The target was a GPW/gp25 family protein from Enterobacter: MTISLLHRLKNKGDSPRNTHTEYKESVCALFVDLCLLFSSRPLLPEDNKFPSLEKSVLNYGIRIIQDSMIKESKELMTEKLAKNIVQALYLYERRLSNITISRYNVTAEKISYRVDGLFNGNPLVFIVSWETSVSSYSLDAIL

The starting design was a 63-residue minibinder: SNKIKAEHLPVYEKDGKIRIPLRNIEGGVSIELYFDSKEDAKAAAKEIVKKYPQYENVLKELQ

Predicted structure:
Amino acid sequence: MTISLLHRLKNKGDSPRNTHTEYKESVCALFVDLCLLFSSRPLLPEDNKFPSLEKSVLNYGIRIIQDSMIKESKELMTEKLAKNIVQALYLYERRLSNITISRYNVTAEKISYRVDGLFNGNPLVFIVSWETSVSSYSLDAIL
Amino acid sequence: SNKIKAEHLPVYEKDGKIRIPLRNIEGGVSIELYFDSKEDAKAAAKEIVKKYPQYENVLKELQ
Repeated sequence: MTISLLHRLKNKGDSPRNTHTEYKESVCALFVDLCLLFSSRPLLPEDNKFPSLEKSVLNYGIRIIQDSMIKESKELMTEKLAKNIVQALYLYERRLSNITISRYNVTAEKISYRVDGLFNGNPLVFIVSWETSVSSYSLDAIL
Repeated sequence: SNKIKAEHLPVYEKDGKIRIPLRNIEGGVSIELYFDSKEDAKAAAKEIVKKYPQYENVLKELQ
């Protein structure tokens, strides 16, 4: 009993260090979950006509851009991929809010976006890159 | 089909930051997390491994 009471009185001045550490640990857990999301592909087709399935586990993941779209226009590919990323985050990562995405760098081999959002009310920024030759994502964050 | 198959990648210090790589071979995803100190990186690695034991090599590298 006495130790618990002393901890409550002692913590009345709240240590910023403990709060800061818990935030970084929570953000790391977020990025591991993002690893799974970005590693996954929806099973539902893009032209799915059943709205009730849109938020289901069958739609989990990030849609890959079709080769026909790549041939048609780099600008269309870049815009479509950004929409696919934001949609997946909106549907499946509820710890993030106020999500916005913008181009960071676009080359022939790589499309990079800056993603801004709020993680549990705190600003979070990370870079998402798509490398077309190997069809893979990379995420970068300074924590 | 939604699986993590971790790749063994080095943890190292560069330009005053500790880099923790998380790669999932199954879906072709690479994540790079940068920390200001080894203490922060080690704490983060412990939390990562609790949820995804497949990345336990990261803790080994930080010792």

The site combined a target helix, running roughly from K24 to S39, with a strand near the target's C terminus. The binder's third strand paired with that strand through backbone hydrogen bonds to target Y137, L139, A141 and L143, and turned its nonpolar side chains toward the target helix. The binder's own helix lay alongside. All structures and binding outcomes here were computed, and none was measured.

## Mutant 1: L33W and Y34V

Judged against the starting design, this mutant's predicted hold on the target was looser. In the binder's third strand, L33 had rested against target F31 and L143, while Y34 had lain against target I142 and made backbone hydrogen bonds with A141 and L143. The mutant could not be placed reliably. Tryptophan may have been too bulky, or valine too small to cover I142.

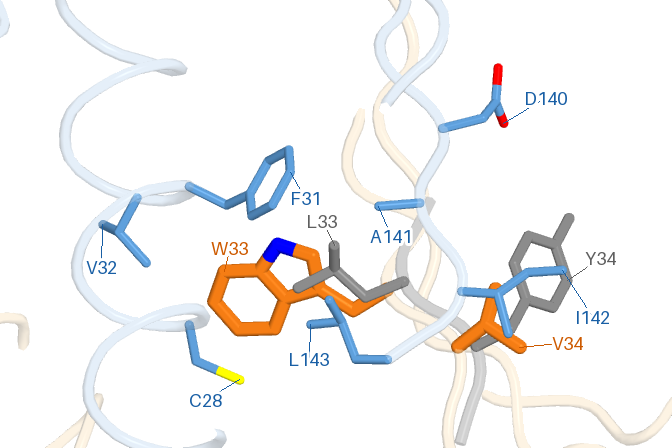
L33W and Y34V laid onto the earlier pose, with old side chains gray, new ones orange, and target residues, including F31, I142 and L143, blue. These views use one predicted model apiece and draw its polar contacts as dashes; only those that persist from model to model count as bonds in the text.

## Mutant 2: F35Y and K51G

With these swaps, the starting design was predicted to remain the better binder. Binder F35 had touched target C28 and L143, and K51, in the binder's helix, had formed a salt bridge with target D33. Tyrosine brought a hydroxyl to a nonpolar contact, while glycine removed the charge and tends to weaken helices. No dependable pose emerged to separate these effects.

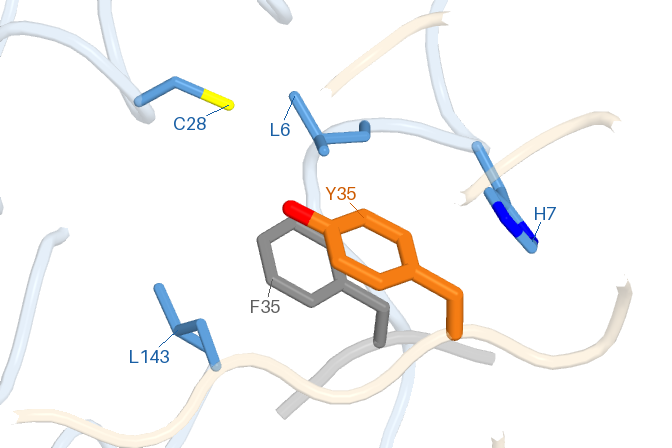
F35Y with target L6, H7, C28 and L143.

## Mutant 3: K3R and A44K

This mutant showed poorer predicted binding. Binder K3, in a loop, had only grazed target L36, whereas A44, in the helix, had sat against target C28. The new pose was uncertain, but a long, charged lysine in alanine's small space seemed the likelier problem.

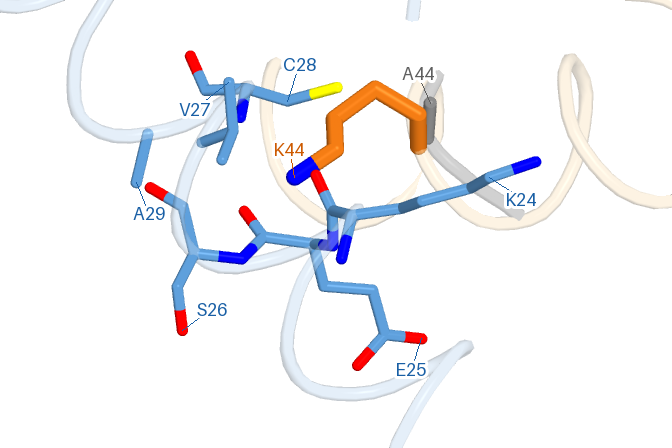
A44K laid onto the earlier pose, near target K24, E25 and C28.

## Mutant 4: S30W, E47N and K51Y

The modelled grip on the target was looser than the starting design's. Binder S30 had paired through its backbone with target Y137 and L139. In the binder's helix, E47 had lain against the like-charged target E25, and K51 had bridged to target D33. Any relief from neutralizing E47 may have been outweighed by the lost bridge or the bulky tryptophan, though no trustworthy pose was available to tell.

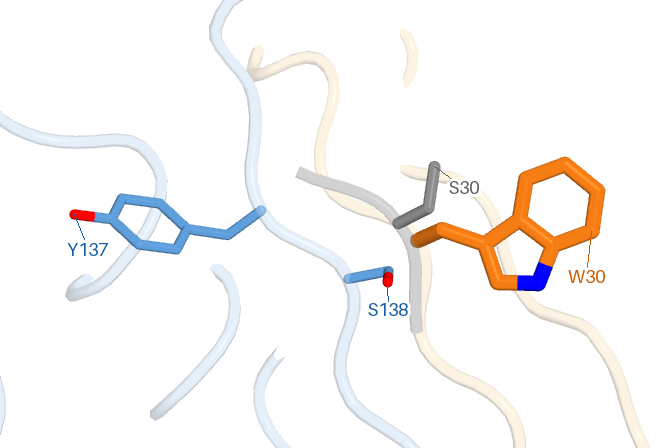
S30W beside target Y137 and S138.

## Mutant 5: L22Y, N24L and Y34L

The starting design was expected to outperform this mutant. In the binder's second strand, L22 had brushed target V32 and N24 had hydrogen-bonded to target S39, a bond that leucine's side chain cannot make. Y34L also removed the ring beside target I142. The complex could not be modelled with confidence, and no single swap could be blamed.

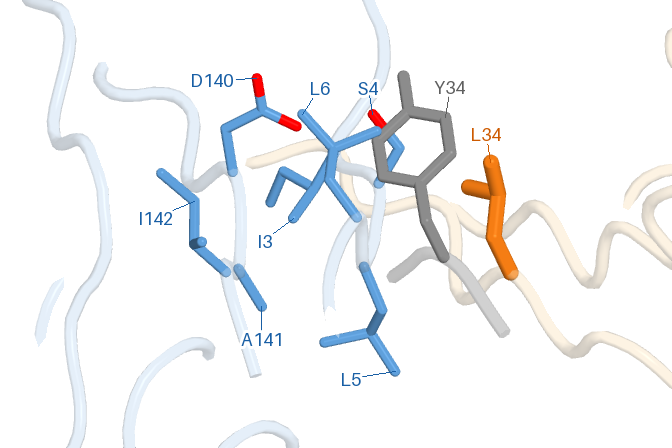
Y34L with target D140, A141, I142 and nearby N-terminal residues.

## Mutant 6: K17R and S30T

This mutant showed better predicted binding and became the running best. Binder R17, in the second strand, lay against target I142 as lysine had, and T30 kept the backbone bonds to target Y137 and L139. Elsewhere, binder I4 gained contact with target C35. Threonine favors strand geometry and may have steadied the pairing, but the gain belonged to the two swaps together.

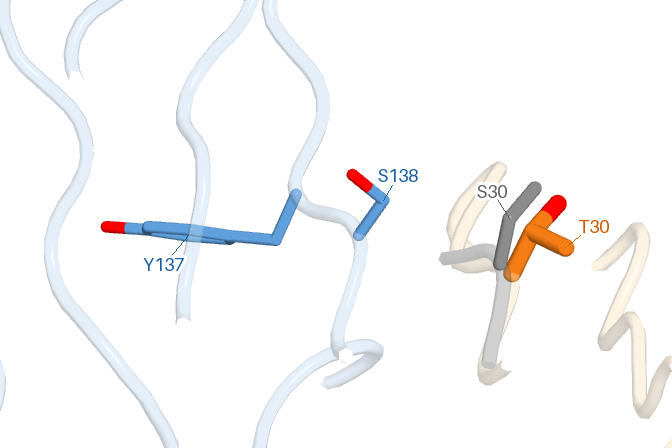
S30T beside target Y137 and S138.

## Mutant 7: Y34A, A44L and Y52W

Against the running best, the predicted hold was looser, and the pose was unreliable. Alanine stripped away the binder ring that had covered target I142. Leucine added bulk where binder A44 had skimmed target C28, and tryptophan enlarged a loop residue that had touched target V32 and hydrogen-bonded to D33. Lost contact and crowding were both plausible causes.

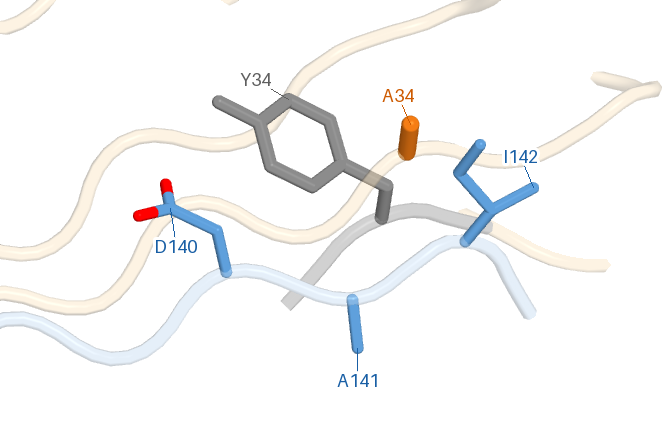
Y34A with target D140, A141 and I142.

## Mutant 8: K3E, L33M and E47V

The running best was predicted to bind better than this mutant. Binder E3 stayed marginal to target L36, and V47 shed the repulsion with target E25 while also reaching C28 and A29. However, binder M33 kept only target L143, losing F31, and binder I4 left target C35. Flexible methionine may have filled leucine's space poorly, although that swap was not isolated.

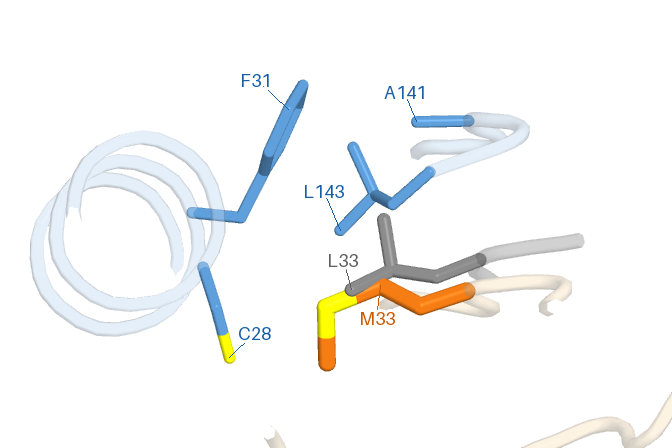
L33M with target C28, F31, A141 and L143.

## Mutant 9: K3M and E47D

Predicted binding was essentially unchanged, and the running best stayed. Binder M3, like lysine, hardly met target L36. D47 still touched target E25 without the close approach of like charges, and binder V29 gained contact with target Y137. These shifts brought no clear benefit.

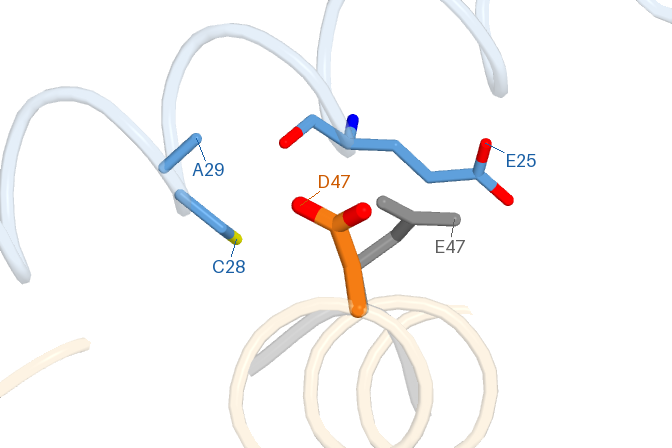
E47D with target E25, C28 and A29.

## Mutant 10: I31M

Judged against the running best, this mutant's computed hold was looser. Binder I31, in the middle of the pairing strand, had nestled among target F31, C35 and L139. Methionine kept these and added target L34, while binder I4 lost target C35. The longer reach did not help, perhaps because this position suited a rigid, beta-branched side chain, one that forks right beside the backbone.

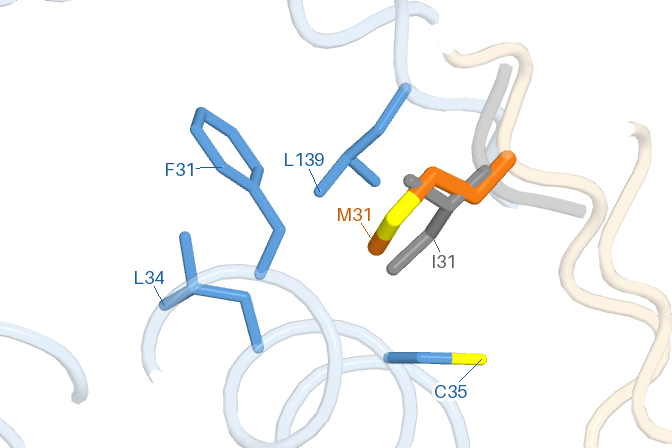
I31M among target F31, L34, C35 and L139.

## Mutant 11: N2K

With this swap, the running best was predicted to be roughly matched, and it was retained. Binder N2, in the N-terminal loop, had touched target L36 and S40 and hydrogen-bonded to S40. Lysine kept only the touch on S40, suggesting that the hydrogen bond contributed little.

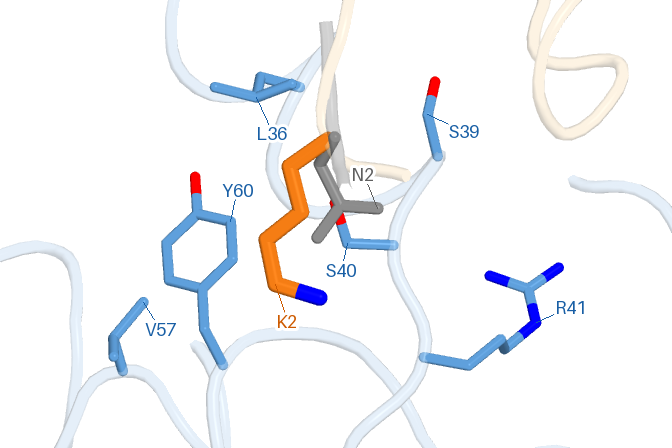
N2K near target L36, S39, S40 and R41.

## Mutant 12: L33A

This mutant showed far poorer predicted binding and had no credible pose. Alanine's methyl group presumably could not span target F31 and L143 as the binder's leucine had. Because the swap stood alone, it gave direct evidence that the model depended on this side chain.

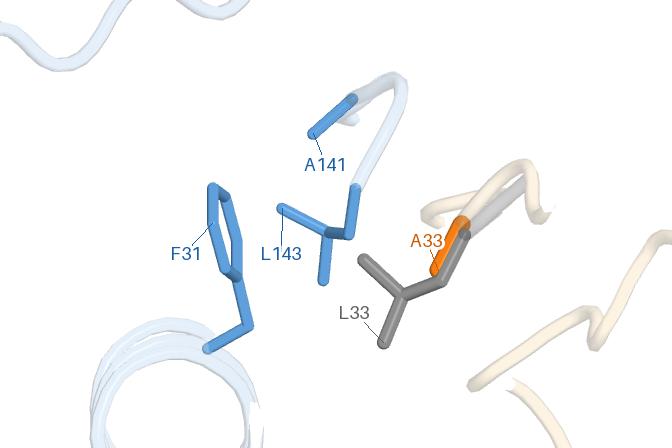
L33A laid onto the earlier pose, with target F31, A141 and L143.

## Mutant 13: Y52S

The predicted hold was far firmer, and this mutant became the running best. Binder Y52, in the loop after the helix, had leaned on target V32 and hydrogen-bonded to D33. Serine lost that bond and scarcely reached V32, so the contacts did not explain the gain. Possibly the large ring had hindered the binder's seating, which would also fit the poorer result of the mutant containing Y52W.

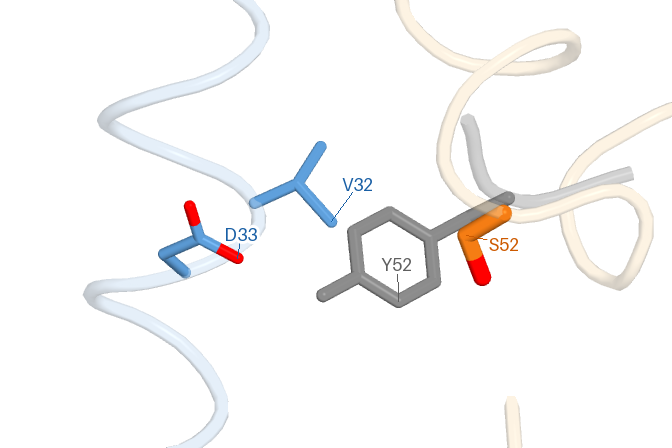
Y52S with target V32 and D33.

## Mutant 14: E26K, V29L and I31V

The running best was predicted to bind far better than this mutant, whose placement was uncertain. Binder E26, in a loop, had made a backbone hydrogen bond to target S39. In the binder's strand, V29 had met target F38 and S39, and I31 had met target F31, L34, C35 and L139. Reversing a charge while reshaping both nonpolar side chains left the cause unresolved.

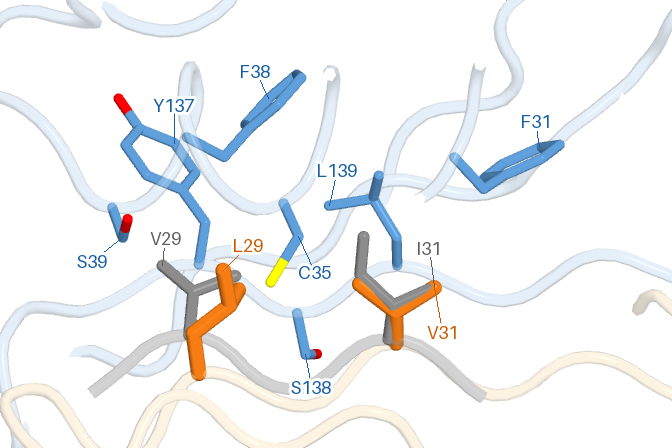
V29L and I31V with target F31, C35, F38, S39 and L139.

## Mutant 15: R19V, I31V and E47V

This mutant showed better predicted binding and became the running best. Binder position 19, in the second strand, made no consistent target contact before or after. V31 gave up target L34 but kept F31, C35 and L139, and V47 stayed against target E25 without the charge repulsion. Binder I48 lost target C28.

Removing the repulsion may have helped, but no swap was isolated, and E47V had also appeared in the poorer mutant 8. Since valine was tolerated at 31 here, E26K or V29L became the likelier cause of mutant 14's decline.

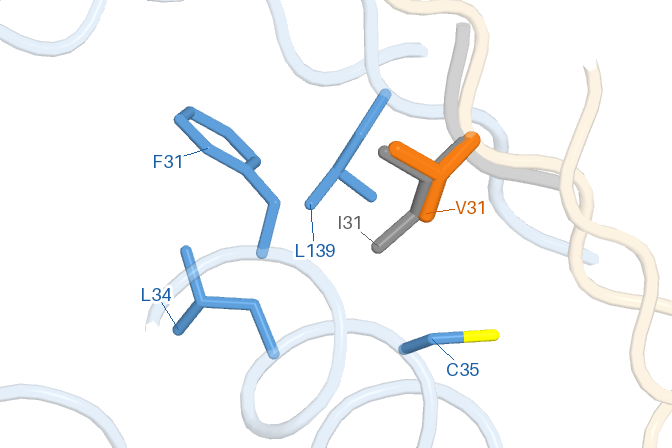
I31V among target F31, L34, C35 and L139.

## Mutant 16: V29K

Judged against the running best, the predicted hold was far looser. Binder V29 had fitted against target C35, F38, S39 and Y137, whereas lysine merely brushed Y137 and S138. Binder I4 also lost target L36, and binder E26 lost its backbone bond to target S39. A long, charged side chain apparently could not settle into this largely nonpolar spot.

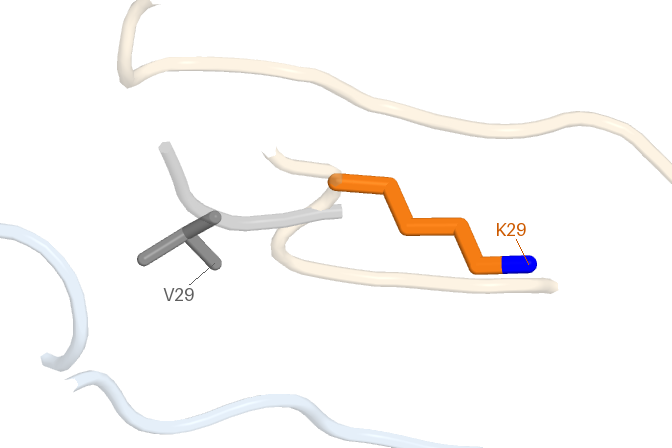
V29K with the earlier binder laid onto the new pose and no target residue close enough to be drawn.

## What the target wanted

The best design overall was mutant 15, carrying K17R, R19V, S30T, I31V, E47V and Y52S: SNKIKAEHLPVYEKDGRIVIPLRNIEGGVTVELYFDSKEDAKAAAKVIVKKSPQYENVLKELQ

It was predicted to bind far better than the starting design, with a confidently modelled interface.

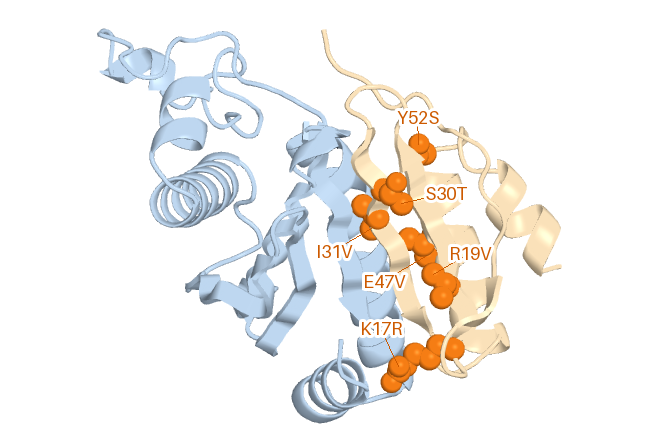
The final complex, with the target pale blue, the binder pale orange, and side chains that differ from the start as orange spheres.

The predictions favored a binder strand whose backbone, at T30, E32 and Y34, paired with target L139, A141 and L143, and whose alternating nonpolar side chains carried the interface. Binder position 29 suited valine, against target C35, F38, S39 and Y137. Position 31 suited valine or isoleucine, against target F31, C35 and L139, and position 33 suited leucine, between target F31 and L143. Single swaps argued against lysine at 29, methionine at 31 and alanine at 33.

Around this core, the clearest predicted gain came from a small serine replacing tyrosine at binder position 52. Arginine at 17, threonine at 30 and an uncharged valine at 47, facing target E25, were favored only in combinations. The predictions also supported keeping binder Y34 against target I142, F35 against target L143, K51 paired with target D33, and a small residue at 44, though these were only ever changed alongside others. Binder positions 2 and 3 appeared more forgiving. Overall, the models favored a close fit along the strand over added bulk or additional contacts.